The target is a cupin type-2 domain-containing protein from Bacilli.

Target sequence: MKQPAKITIKTFIFQDNGSIPNHPTYPLLLYKNVITSADNPKAVLAENNWLGQWRGGIAPYHHYHSNSHEVLIVVNGAAQVQLGGEQGERVQIEQGDTIILPAGFGHKLIESSTDFSVIGAYPNGQSYDFYYGKKNERPENLENIKKVPLPDNDPLFGRTGPLFTYWADEK

Starting minibinder sequence: DEEELVDLLDEFAKATGRPRSELVSGHTFESIEELGPLTPEQREIAEKMLEIVKGKGNAFRPLRRALRKVLSKQ

Predicted complex (target, then binder):
Amino acid sequence: MKQPAKITIKTFIFQDNGSIPNHPTYPLLLYKNVITSADNPKAVLAENNWLGQWRGGIAPYHHYHSNSHEVLIVVNGAAQVQLGGEQGERVQIEQGDTIILPAGFGHKLIESSTDFSVIGAYPNGQSYDFYYGKKNERPENLENIKKVPLPDNDPLFGRTGPLFTYWADEK
Amino acid sequence: DEEELVDLLDEFAKATGRPRSELVSGHTFESIEELGPLTPEQREIAEKMLEIVKGKGNAFRPLRRALRKVLSKQ
């Protein structure tokens, strides 16, 4: 992996839009081109206790997880994704990128190359839910998002990784 | 139309007796593709989903493929 001082980290914050909640305090983190061909993404994630790993794509409809944070490592191809709900931002992602989504953060595939693939994982392998921004999901899902703990590790860089610069709990 | 699609995914999960997370995990829809022949209720829901996604772009290709395959079963 490229070292934290050598990677571009993009952050995204969007307000709750009435449908997709996003996260009240944690930004989505995008580590640009952080994974190299020498890396084993699944092994790195497992060493950092980001488990419940799968390989696949990103759903082409807006969704969020209320009960867990998520990491997606782009292992093939490229895609355009909509972040933070319909009023959010479209972002290009490509092989080597890592996306760290806090609980509640909306995401949706807009388009991709045919070989587009990600590895997904969750802190402690949390069994994750799926929600779509319907009115009856509230207020329970807002409460769930607030209760999701800070992970013990950055998914790539462990206990002292860049995640902890951006995801800070109020004391 | 996107809201209608996710409602139909929820209906399909209920009609198959499977959690929605199992059906949509990994967003490849292999668990839909691997279902046996559908009941009439399940078939109707799958057909409605296919009608929504048949004119959509490449992002919906995995779902479109899975729906077509499962609907071809007797």

All structures and outcomes described here are computed, not measured.

What does D10->R/A59->M do to the starting design? Binder D10 forms a salt bridge with target K134, and binder A59 rests against target L109. The pair is predicted to destabilize the complex severely and is dropped. The mutant cannot be placed reliably on the target, so its contacts are unknown. Arginine would face K134 with a like charge and methionine needs more room than alanine, so either swap could be responsible.

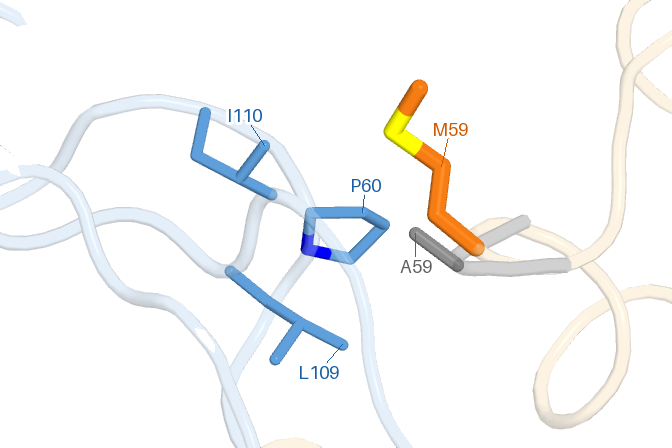
Binder swap A59->M near target P60, L109 and I110, with the old side chain gray, the new one orange and target residues blue. These views use one predicted model apiece and draw its polar contacts as dashes; the text follows the consensus of the predictions, so the two can differ.

How does E2->N fare? Binder E2 touches target Y61, hydrogen-bonds to the H62 backbone and forms a salt bridge with K108, though it also lies near the like-charged E86. The swap is computed to be highly unfavorable, and the starting design stays. No dependable binding arrangement emerges. Asparagine is shorter and neutral, so losing the salt bridge probably outweighs any relief from repulsion.

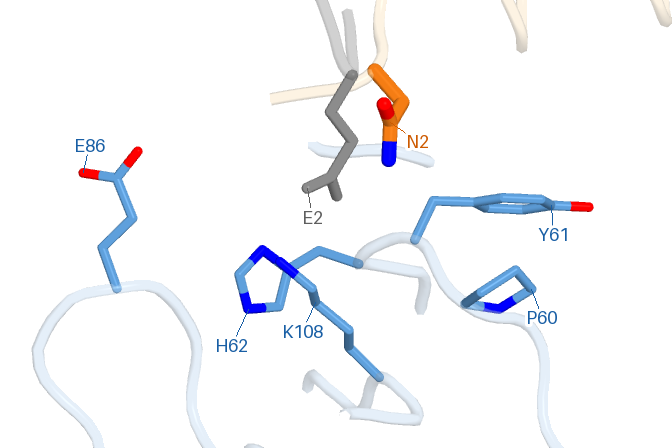
Binder swap E2->N among target Y61, H62, E86 and K108.

What about S25->R/P62->E? The binder's loop residue S25 only grazes target Y128, and its P62, in helix 5, has no lasting target contact. This mutant is predicted to diminish binding sharply and is set aside. Its position on the target is uncertain, and the sparse original contacts do not explain the loss.

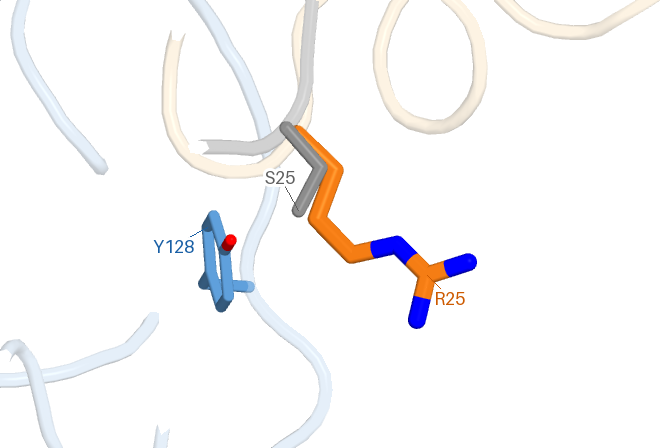
Binder swap S25->R beside target Y128.

What follows from V24->A/E34->Q? Binder V24, in helix 2, leans on target F130, while binder E34 makes no steady contact. The pair is predicted to stabilize the complex, making this the best design so far. A24 still meets F130, and Q34 stays off the interface. Elsewhere, binder H27 gains contact with target W54, and binder F29 with target Y61. The smaller alanine may let neighboring helix 3 settle against these aromatic rings, although neither swap is tested alone.

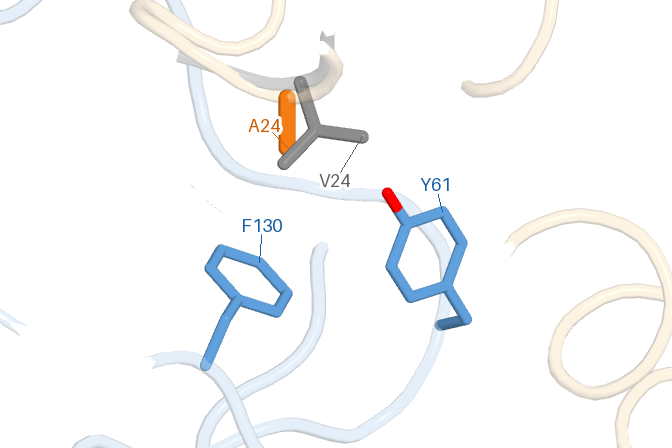
Binder swap V24->A with target Y61 and F130.

How does this new design respond to H27->M/F60->M? Binder H27 touches target W54, G57, I58, A59 and F130, and binder F60 lies against target P60. The result is computed to be strongly unfavorable, so neither swap is kept. No trustworthy model of the complex results. Both swaps trade a flat ring for a flexible chain, which may fit these surfaces less well.

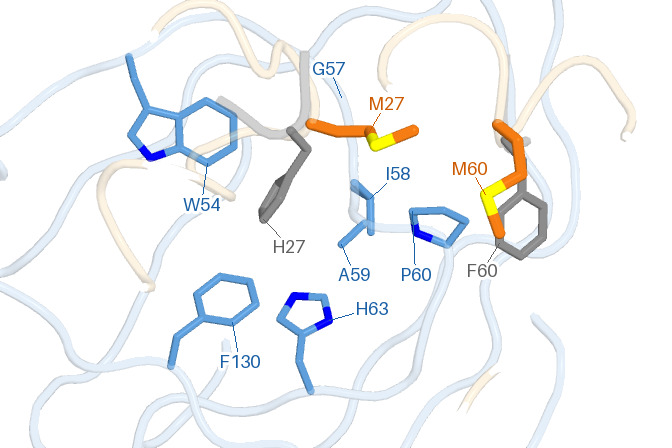
Binder swaps H27->M/F60->M with target W54, G57, I58, A59, P60 and F130.

What happens with G26->A? Binder G26, in helix 3, shares a backbone hydrogen bond with target G57. The swap is predicted to boost binding greatly and joins the best design so far. In place of that bond, A26 nestles against the target loop of G57, I58 and A59, which binder H27 gives up. Binder L5 and A24 now touch target Y61, and A24 also hydrogen-bonds to it through its backbone. The added methyl group probably fills a small space, and alanine may also steady the helix better than glycine.

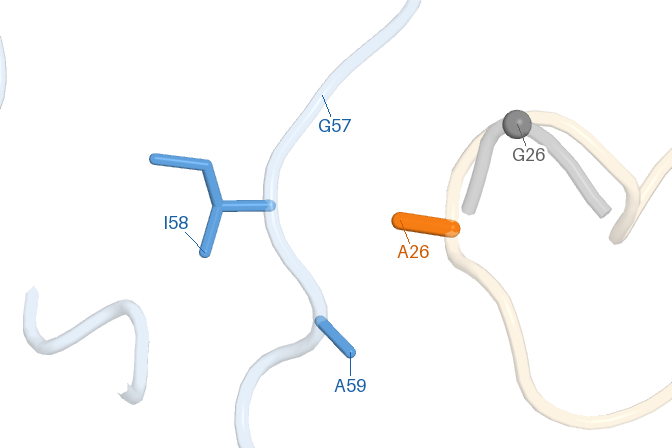
Binder swap G26->A by target G57, I58 and A59, with the old binder laid onto the new pose.

Where does S25->W/N58->Y lead? At this stage binder S25 touches target F130, and binder N58 hydrogen-bonds to the backbone of target S112. The mutant is predicted to destabilize the complex markedly and is discarded. It has no reliable placement. Large aromatic rings may not fit where these small polar residues sit, but their effects cannot be separated.

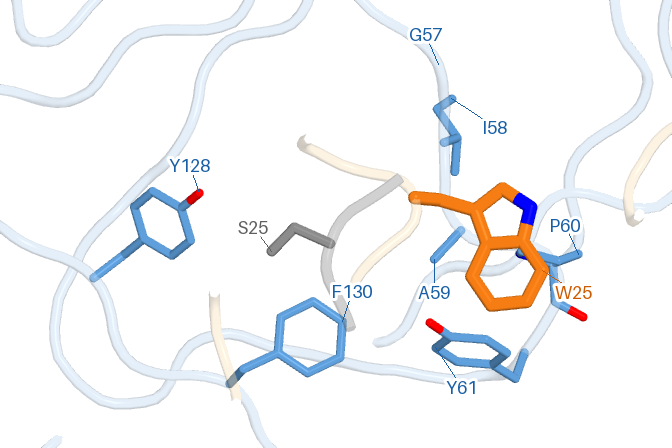
Binder swap S25->W, laid onto the earlier design's pose, near target G57 through Y61, Y128 and F130.

What does A59->M do by itself? Binder A59, in helix 5, still rests against target L109. Even alone, the swap is computed to be very unfavorable, so alanine stays. The methionine contacts target P60 and I110 instead, and binder A24 no longer nestles against target Y61. The longer side chain seems to nudge the binder out of position, so its new contacts come at a cost elsewhere.

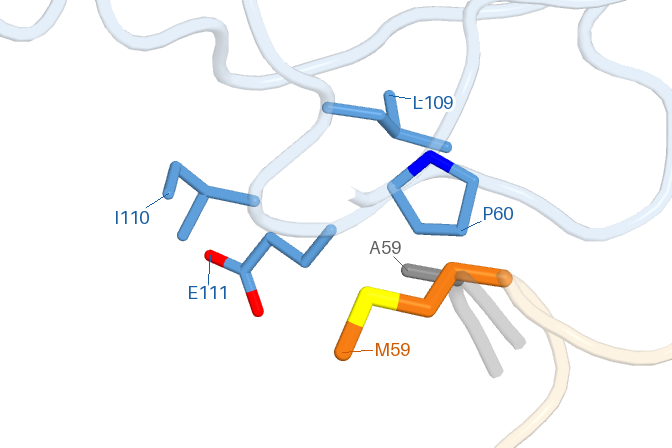
Binder swap A59->M among target P60, L109, I110 and E111.

What is the effect of T28->K/S72->A? Neither binder residue, in helices 3 and 5 respectively, has a steady partner on the target. Together the swaps are predicted to boost binding, and both enter the best design so far. The new residues also stay out of contact, but binder S25 gains a hydrogen bond to target Y128. Any benefit is probably indirect, and the contacts do not show which swap supplies it.

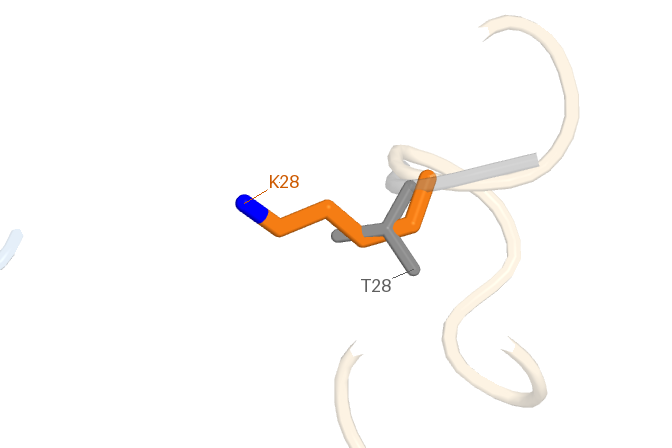
Binder swap T28->K, with no target residue close enough to be drawn.

How does S21->A/S25->R compare? Binder S21 touches target Y128, the residue to which binder S25 now hydrogen-bonds. The pair is predicted to diminish binding substantially and is not kept. A21 still meets Y128, but R25 bonds to the backbone of target Q53 instead. Binder A26 gains contact with target W54 and a backbone hydrogen bond with target G57, which binder H27 also touches. Meanwhile, binder L5 and A24 lose their hold on target Y61. The long arginine may draw this segment away from Y61, though the other swap could contribute.

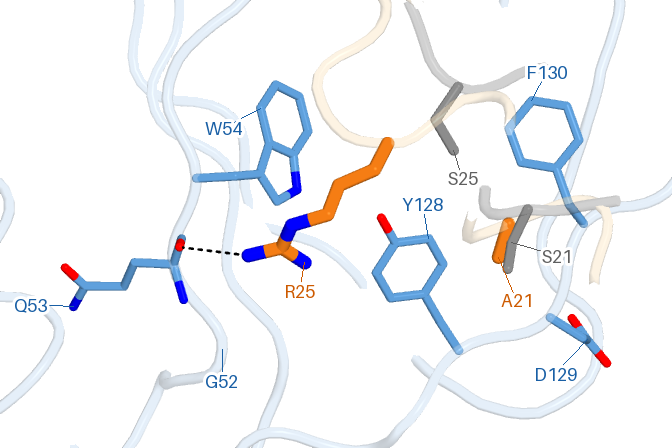
Binder swaps S21->A/S25->R with target Q53, W54, Y128 and F130.

What comes of R20->K/N58->L? Binder R20 hydrogen-bonds to the backbone of target F130 and lies along F130, Y131 and Y132, while binder N58 now only brushes target S112 and T114. This mutant is computed to be unfavorable, leaving the best design so far unchanged. L58 settles against T114, but K20 hardly reaches F130 and Y131. Lysine keeps the charge yet lacks arginine's broad, flat hydrogen-bonding group, which may account for the loss.

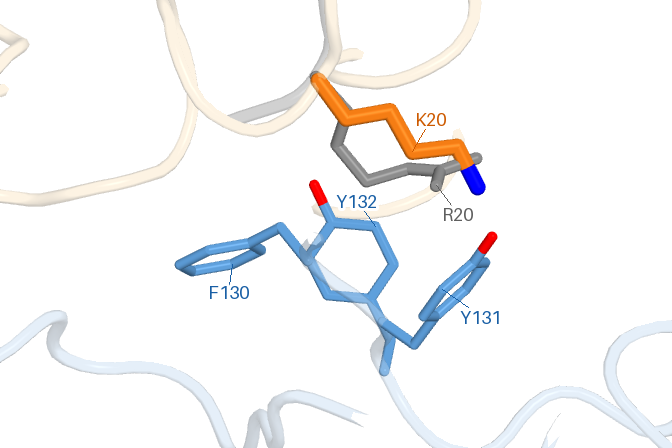
Binder swap R20->K alongside target F130, Y131 and Y132.

And A26->K? Binder A26 sits against the target's G57, I58 and A59. Lysine here is predicted to destabilize the complex greatly, so alanine is retained. K26 leaves that loop for target W54, and binder L5 loses contact with target Y61. Taken with the glycine comparison, this suggests a space that suits a methyl group but cannot hold a long, charged side chain.

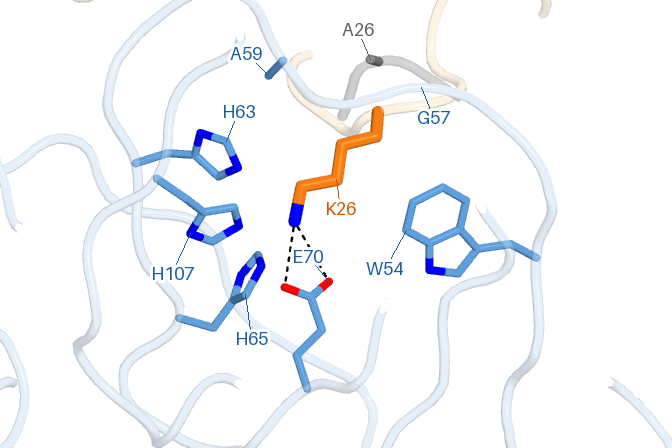
Binder swap A26->K near target W54, G57, A59, H63, H65, E70 and H107.

What does E2->W/D10->W bring? In helix 1, binder E2 and D10 form salt bridges with target K108 and K134 respectively, and E2 also engages target Y61 and H62. The combination is computed to be deeply unfavorable and is dropped. No convincing bound structure is found. Tryptophan is bulky and cannot pair with a lysine's charge, so helix 1 plausibly loses its anchoring.

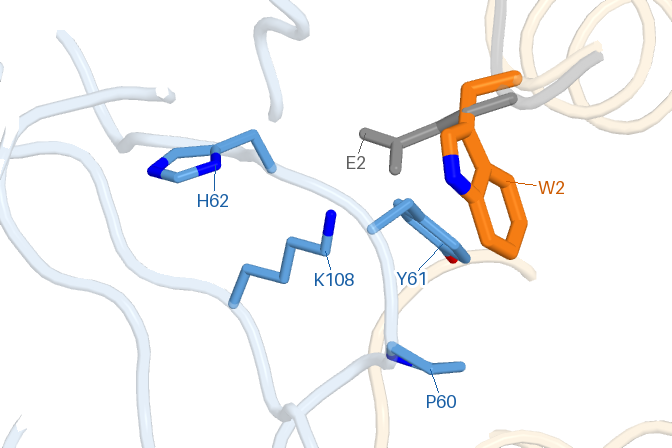
Binder swap E2->W with target P60, Y61, H62 and K108.

How does H27->Y/F29->S turn out? Binder H27 now touches target W54 and hydrogen-bonds to Y128, while binder F29 lies against target P60 and Y61. These swaps are predicted to diminish binding steeply, and neither is carried forward. Y27 moves to the target loop from G57 to P60, making a backbone hydrogen bond with G57, and S29 merely skims target R55. Binder L5 and A24 also let go of target Y61. Removing one ring and enlarging another probably disturbs the whole cluster around Y61.

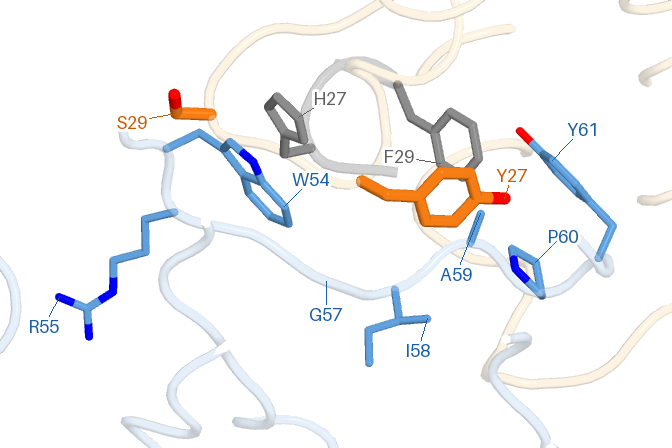
Binder swaps H27->Y/F29->S with target W54, R55 and G57 through Y61.

What results from E2->I/H27->I? Binder E2 engages target Y61, H62 and K108, and binder H27 spans target W54 and Y128. The mutant is predicted to destabilize the complex heavily and is set aside. I2 makes only glancing contact with Y61, and I27 keeps W54 without the bond to Y128. Binder S25 trades its own Y128 bond for contact with target F130, and binder A24 no longer rests against Y61. Nonpolar side chains cannot replace the lost polar links, a likely cause, though each swap's share is unknown.

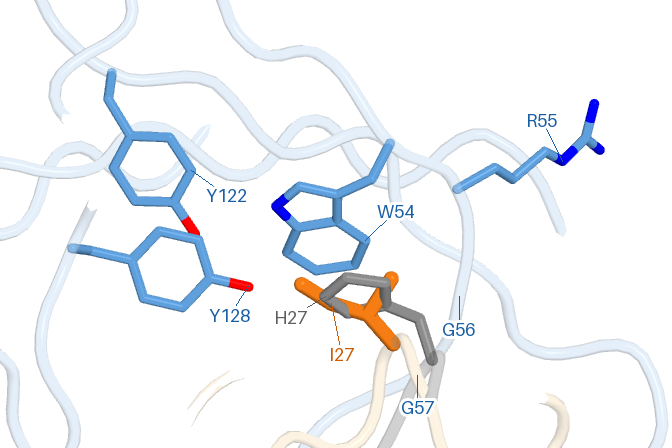
Binder swap H27->I near target W54, R55, G56, G57, Y122 and Y128.

The best design overall carries V24->A/G26->A/T28->K/E34->Q/S72->A. It is predicted to bind far better than the starting design, with a confidently modelled interface.

Final sequence: DEEELVDLLDEFAKATGRPRSELASAHKFESIEQLGPLTPEQREIAEKMLEIVKGKGNAFRPLRRALRKVLAKQ

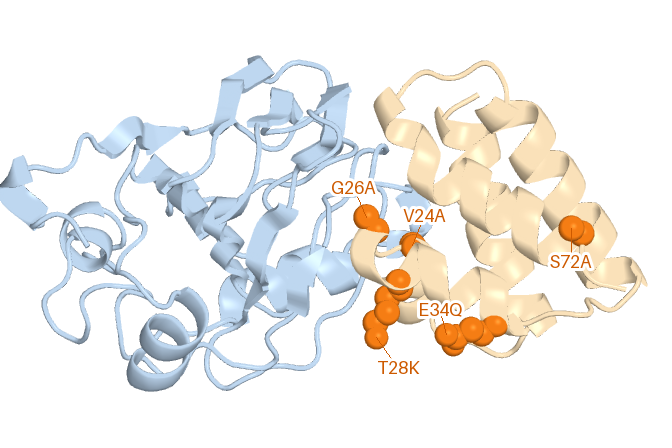
The whole final complex, with the target pale blue, the binder pale orange and side chains that differ from the start as orange spheres.

Against this target, the predictions favor a binder that surrounds target Y61 and pairs with nearby lysines. That means acidic residues at binder positions 2, 7 and 10 for target K108 and K134, with nonpolar binder L5, V6, L9, A24 and F29 around Y61. They also favor arginine at binder position 20 along target F130 to Y132, serine at 25 and histidine at 27 for hydrogen bonds to target Y128, and phenylalanine at 60 against target P60. Much of this rests on modelled contacts and paired swaps.

The clearest preferences come from single swaps: glutamate at binder position 2, alanine at 26 against the target's G57 to A59 loop, and alanine at 59 against target L109. The predictions argue against removing the acidic anchors, replacing the interface rings, or putting long side chains at binder positions 25, 26 and 59. Contacts gained elsewhere repeatedly fail to make up for a looser modelled grip on target Y61.